# Designing a minibinder against a bacterial nucleotidyltransferase

The target is a bacterial nucleotidyltransferase: MKPLKEMTIGEIAAYVAAHLRQGGVEVVLTGGSCVSIYTDNRYLSYDLDFIEVGRASRKKIAAILMEIGFLEKDRYFIHPDTMYFVEFPSGPLALGAEPAGAIAELEFATGTLRLLSPTDCVKDRLAGYYHWLDRQCLEQAIMVAHDAEIDLEEVERWSQQEGMGEEFERIKTFLLAQ

The starting minibinder: METPEEKFNSLSEEEQQEIVEKAAKKAKNRRELEDFLREYFYGGDKKVYYQIDLNYYLLMRVAKAIKEVKKKQ

Backbone model:
């Protein structure tokens, strides 16, 4: 197996997810690292945000991650041989007020990675824009929409359910390929 | 054990609003809101407070309320 310092963000995410799975802990990657993966690192994130989908304790997660050299530091798990931080935000996995749709899978030499679909990745970034006024999240949603195939009608429907239909109309042209 | 959502829901509307107004001053993103609510409901023992399982939907409900507070400012 290649050294951690040589792994891409996707390879590290899959590596961590595979070891968690061996310990009976199933996770789904969300957040900015999904943007990094779908944009081939045109956007760079160093946070690996995993939603744990069962009832595993943080203590069990910490024990598994210790076996592969990740040490708990406050909210994060860190490893001296990589710059990527691992975090477990509170679940369940959702996009605004709705549960996530079908989960995507990508194969890496280090394992199978479960992550947000490209469409749900766009929703996740737009949720940050709509509800936290984070304009960087809008820029990231635009990058994913240009680099991956997304269901824009679904994003529009979801934006309306979030009470953001008018804001979606203002940004829609940026999400279309230019 | 009582969940964070159950704790929040058991409060009066006035008490809920007070939490929202305090959070609006301190939290700029989901991560900071999680930290605020953990500290508010369970105290700041860092060895244990990242063990507390917050519910995502509680976070979003509070985030929506924060947005309304900021509109009035």

All structures and binding effects described here are computed predictions rather than measurements.

## Design 1: E34->H

E34, in the binder's third helix, forms a hydrogen bond with the backbone of target S90. With histidine in its place, the design is far less likely to bind, by the model, and the starting sequence remains the working design.

The variant cannot be placed reliably on the target. A carboxylate is a good partner for a backbone NH, and a shorter, mostly neutral imidazole probably cannot reproduce that interaction.

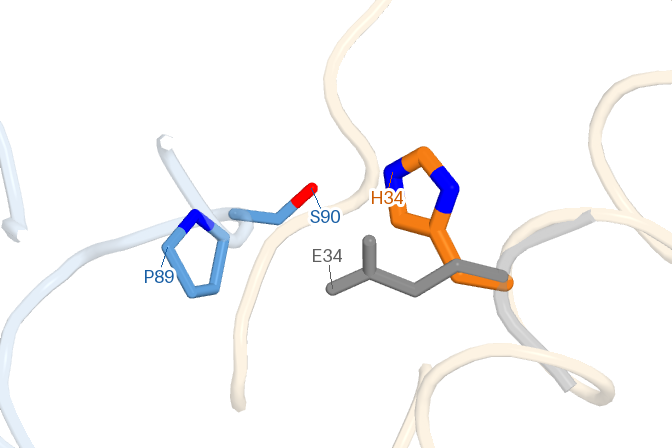
E34->H laid onto the earlier design's pose, with the old side chain in gray, the new one in orange, and target P89 and S90 in blue. Only one of the repeated predictions is pictured each time, with dashes for its possible hydrogen bonds; only those that persist from model to model count as bonds in the text.

## Design 2: N55->E

Binder N55 lies in the loop just before helix 4 and only grazes target G91 and P92. The predicted effect of glutamate is strongly negative, so N55 stays.

No convincing complex emerges. The binder residues on either side, L54 and Y56, hydrogen-bond through their backbones to target S90 and G91, so adding a charge or removing the amide may disturb a closely fitted stretch.

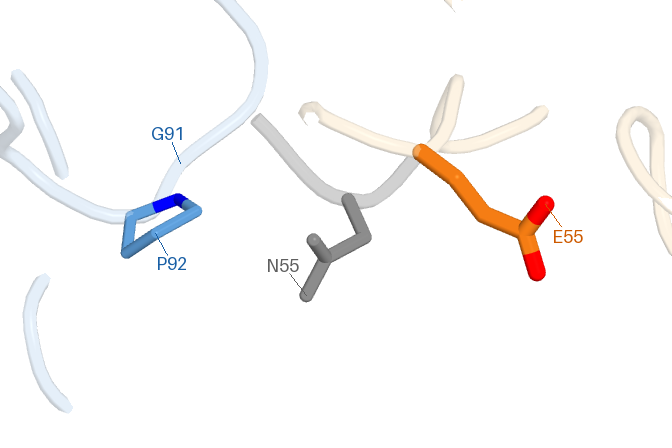
N55->E beside target G91 and P92.

## Design 3: A27->V

A27 sits in a binder loop, just within reach of target W132. Valine is predicted to be beneficial, and this variant becomes the working design.

V27 now rests against the tryptophan, joining binder R30, L33 and A63. Its two extra methyl groups likely cover a part of the broad indole ring that alanine leaves open.

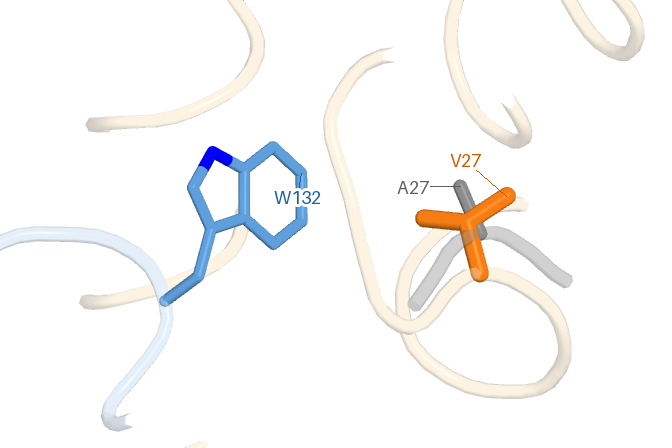
A27->V next to target W132.

## Design 4: I52->N

Binder I52, in the loop leading to helix 4, has no persistent contact with the target. By the model, asparagine makes binding less likely, and the change is dropped.

N52 finds no lasting partner either, while neighbouring Q51 loses its packing against target R58. The effect seems indirect: the hydrophobic isoleucine may help hold the loop in shape.

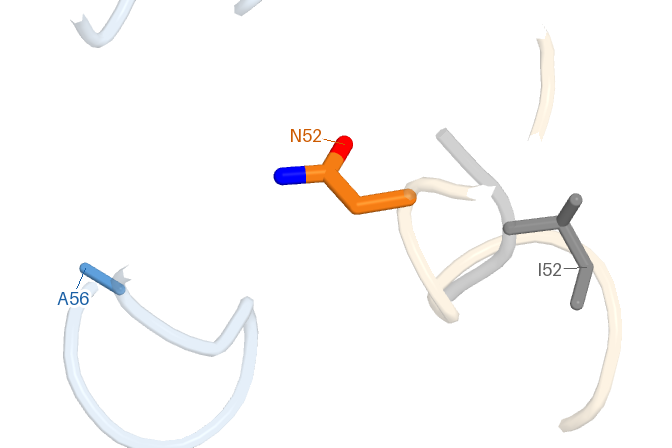
I52->N, shown with target A56.

## Design 5: N55->D

This change puts an acid of about the same size at binder N55, which brushes target G91 and P92. It is predicted to be strongly deleterious, and the working design keeps its asparagine.

There is no dependable docked structure to inspect. Since aspartate and glutamate both fare badly, extra length cannot be the whole explanation; the negative charge or the missing amide is the likelier cause.

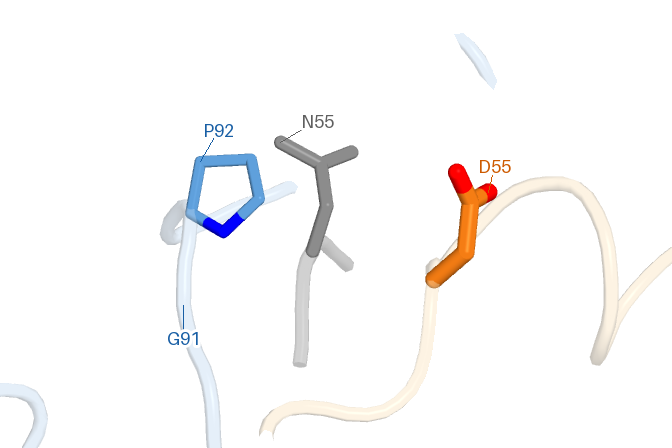
N55->D near target G91 and P92.

## Design 6: D53->Y + Y57->R

Binder loop residue D53 hydrogen-bonds to target S90, while Y57 in helix 4 lies against target P92, A94 and A97. Together the changes have a large negative predicted effect, and neither is kept.

The binder's position becomes uncertain. Tyrosine may be too bulky for the site beside S90, and arginine brings charge to a nonpolar patch, but this pair cannot tell us how much each matters.

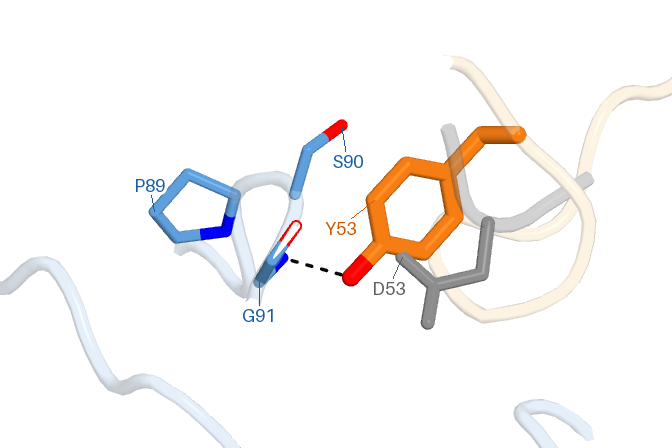
D53->Y with target P89, S90 and G91.

## Design 7: D53->P

Here binder D53, the loop's side-chain partner for target S90, changes alone. The model makes the proline variant less likely to bind, so aspartate is retained.

P53 has no stable contact with the target. Losing the hydrogen bond is a plausible cost, and proline's ring may also restrict the loop's backbone unfavorably.

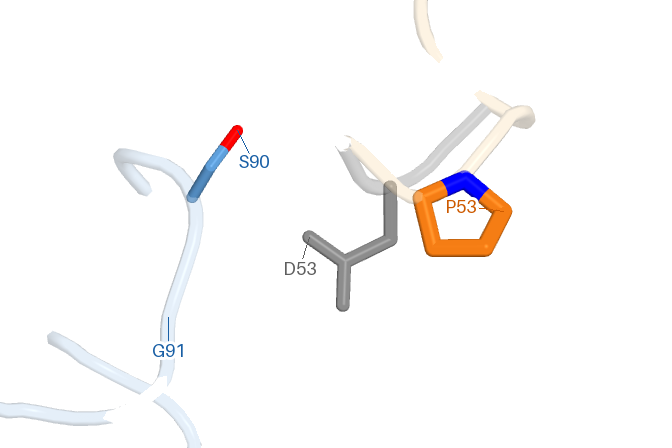
D53->P beside target S90 and G91.

## Design 8: E34->V

Valine replaces the helix 3 glutamate that bonds to the backbone of target S90. The predicted effect is severely negative, and the working design stands.

The model settles on no trustworthy binding arrangement. Valine's side chain cannot make a hydrogen bond, and its branched shape is less comfortable in a helix. Taken with histidine, it points to the lost carboxylate as the likely common problem.

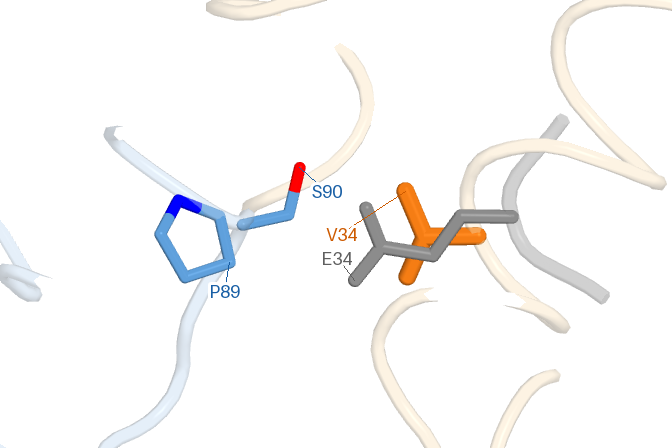
E34->V near target P89 and S90.

## Design 9: N29->W + E34->T

Binder N29, in a loop, makes glancing contact with target W132, and binder E34 holds the backbone of target S90. The double variant is much less likely to bind, by the model, and both changes are discarded.

Its contacts are too uncertain to read. Threonine can hydrogen-bond but is probably too short to stand in for glutamate. Because other changes at E34 are so costly alone, we learn little about tryptophan at position 29.

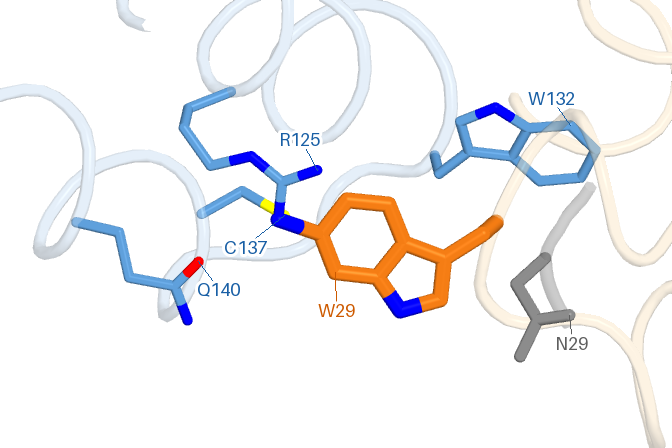
N29->W with target R125, W132, C137 and Q140.

## Design 10: E34->R

This change keeps a long, polar side chain at binder position 34, opposite the backbone of target S90, but reverses its charge. Arginine is predicted to be highly deleterious, so E34 remains.

No well-defined complex results. Reach alone is apparently insufficient: the guanidinium group donates hydrogen bonds, whereas this spot seems to need an acceptor.

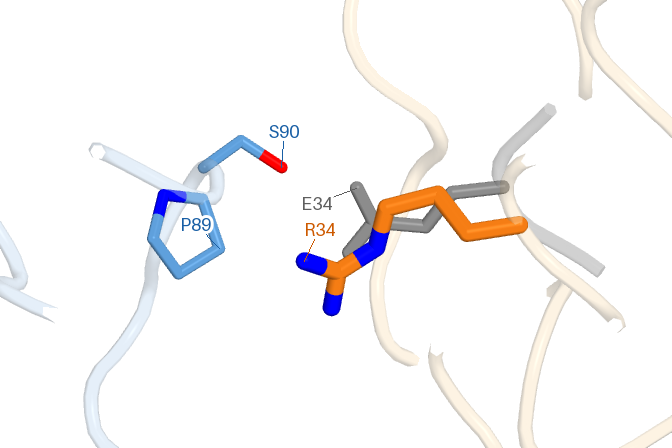
E34->R beside target P89 and S90.

## Design 11: M60->S

M60, in the binder's fourth helix, presses against target G96. With serine there, modelled binding becomes far less likely, and methionine is kept.

The variant has no reliable placement. Glycine offers only backbone to pack against, and a long, flexible methionine can reach it. Small, polar serine probably leaves a gap, and it may weaken the helix too.

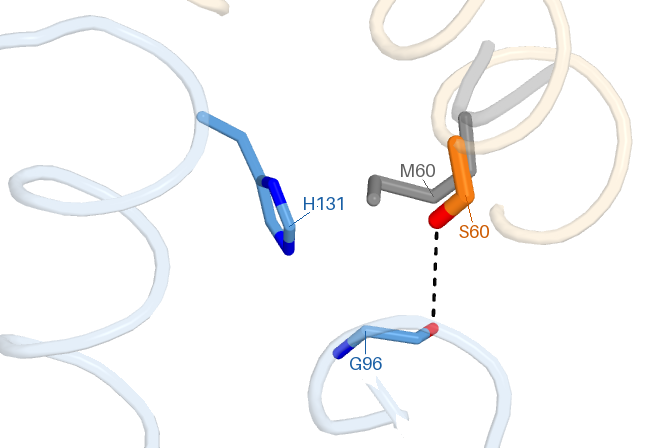
M60->S with target G96 and H131.

## Design 12: Q51->D

Binder Q51, in the loop before helix 4, leans on target R58. The predicted effect of aspartate is positive, and D51 joins V27 in the working design.

D51 hydrogen-bonds to the backbone of R58, and binder D53 gains a hydrogen bond to the backbone of target G91. An acid beside an arginine suggests a salt bridge, but the modelled contact is with the main chain. The shorter side chain may let the loop sit more snugly, perhaps helped by the nearby positive charge.

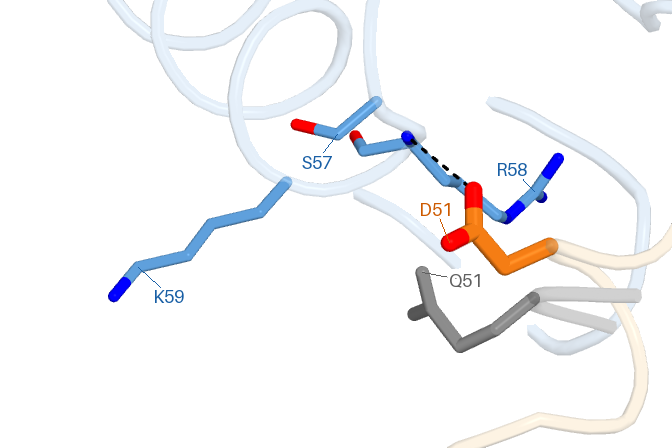
Q51->D alongside target S57, R58 and K59.

## Design 13: Y57->F

Binder Y57 covers target P92, A94 and A97 from helix 4, and phenylalanine removes only its hydroxyl. The change is predicted to be deleterious, leaving the working design as it is.

F57 touches the same target residues, so the contacts do not explain the loss.

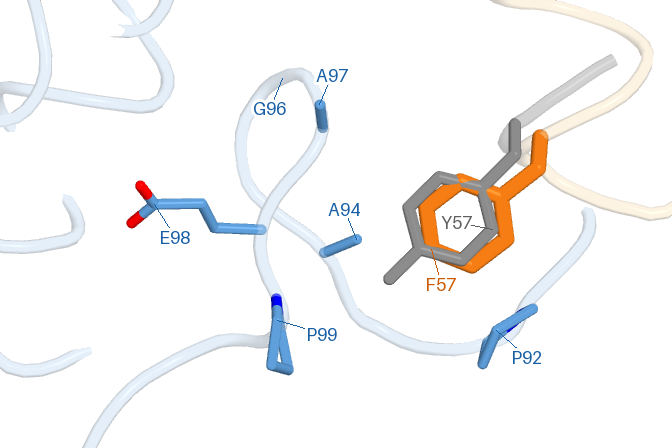
Y57->F with target P92, A94, G96, A97, E98 and P99.

## Design 14: R30->M + Y57->F

Binder R30, in helix 3, lies against target W132. Its replacement comes with the same removal of the hydroxyl from Y57, over target P92, A94 and A97. This combination is more likely to bind, by the model, and both changes enter the working design.

M30 still contacts W132, and F57 keeps the tyrosine's partners. Elsewhere, binder I66 gains packing with target W132, binder R31 with target P89, and binder Y56 with target G91. The salt bridge from binder R31 to target D47 is lost, as is the hydrogen bond from binder R38 to target S90.

Only R30->M separates this design from design 13, so the gain can be traced to methionine. An uncharged, flexible side chain probably fits better into the nonpolar cluster around the indole. M30 with Y57 is untested, so there is no evidence that phenylalanine itself helps.

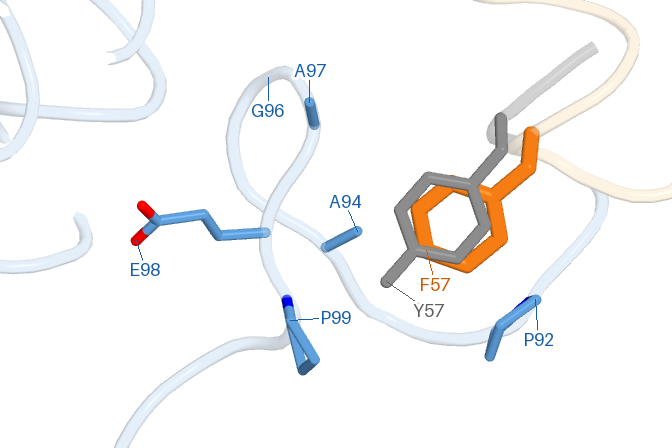
Y57->F among target residues including P92, A94 and A97.

## Design 15: E34->W

In the working design, binder E34 now nestles against target S90 and hydrogen-bonds to both its backbone and its side chain. Tryptophan has a strongly negative predicted effect and is not adopted.

The model finds no credible way to seat this variant. The indole lacks the carboxylate's acceptor oxygens, and its bulk may also crowd the target loop.

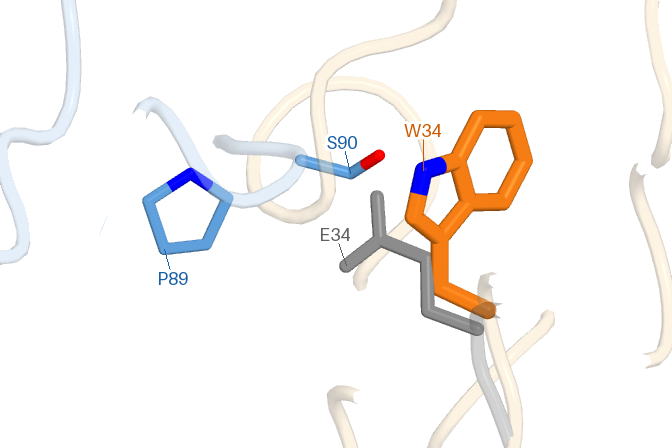
E34->W laid onto the earlier design's pose, with target P89 and S90.

## The best design and what the target favors

Design 14 is the best overall, carrying A27->V + R30->M + Q51->D + Y57->F. By the model, it is far more likely to bind than the starting design, and its interface is predicted with confidence.

Its sequence: METPEEKFNSLSEEEQQEIVEKAAKKVKNMRELEDFLREYFYGGDKKVYYDIDLNYFLLMRVAKAIKEVKKKQ

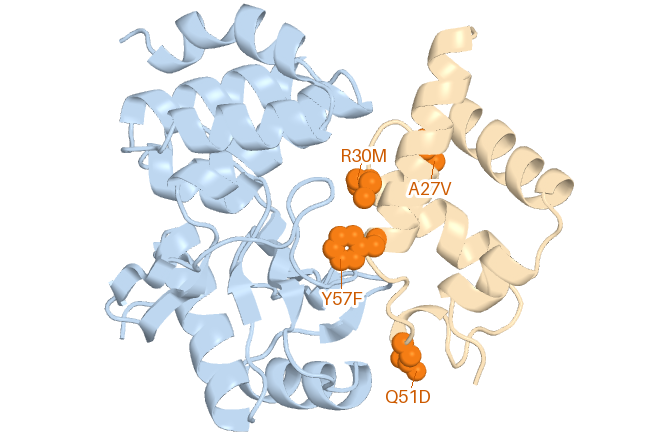
The whole final complex, with the target in pale blue, the binder in pale orange, and side chains that differ from the start as orange spheres.

Around target W132, the predictions favor nonpolar side chains. Binder V27 and M30 improve on alanine and arginine, and L33, A63 and I66 complete the cluster. At its edge, binder K67 hydrogen-bonds to target H131 and the backbone of Y130.

At target S90 and G91, they favor well-placed hydrogen bonds from binder E34, D53 and the backbones of L54 and Y56. Further along that target loop, from P92 to A97, they favor broad packing surfaces: aromatic rings at binder positions 56 and 57, and a long hydrophobic side chain at 60.

Charged and aromatic residues complete the modelled interface. Binder R31 pairs with target D49 and E87, binder D35 with target R75, and binder Y50 lies against target R58, D74 and R75. Aspartate is preferred to glutamine at binder position 51, although its bond to R58 is not evident in the final complex.

The predictions argue most consistently against replacing binder E34. They also disfavor an acid at 55, serine at 60, proline at 53 and asparagine at 52. Positions 52 and 55 make little or no contact with the target, yet the model favors keeping their isoleucine and asparagine, probably because they support the loop that does.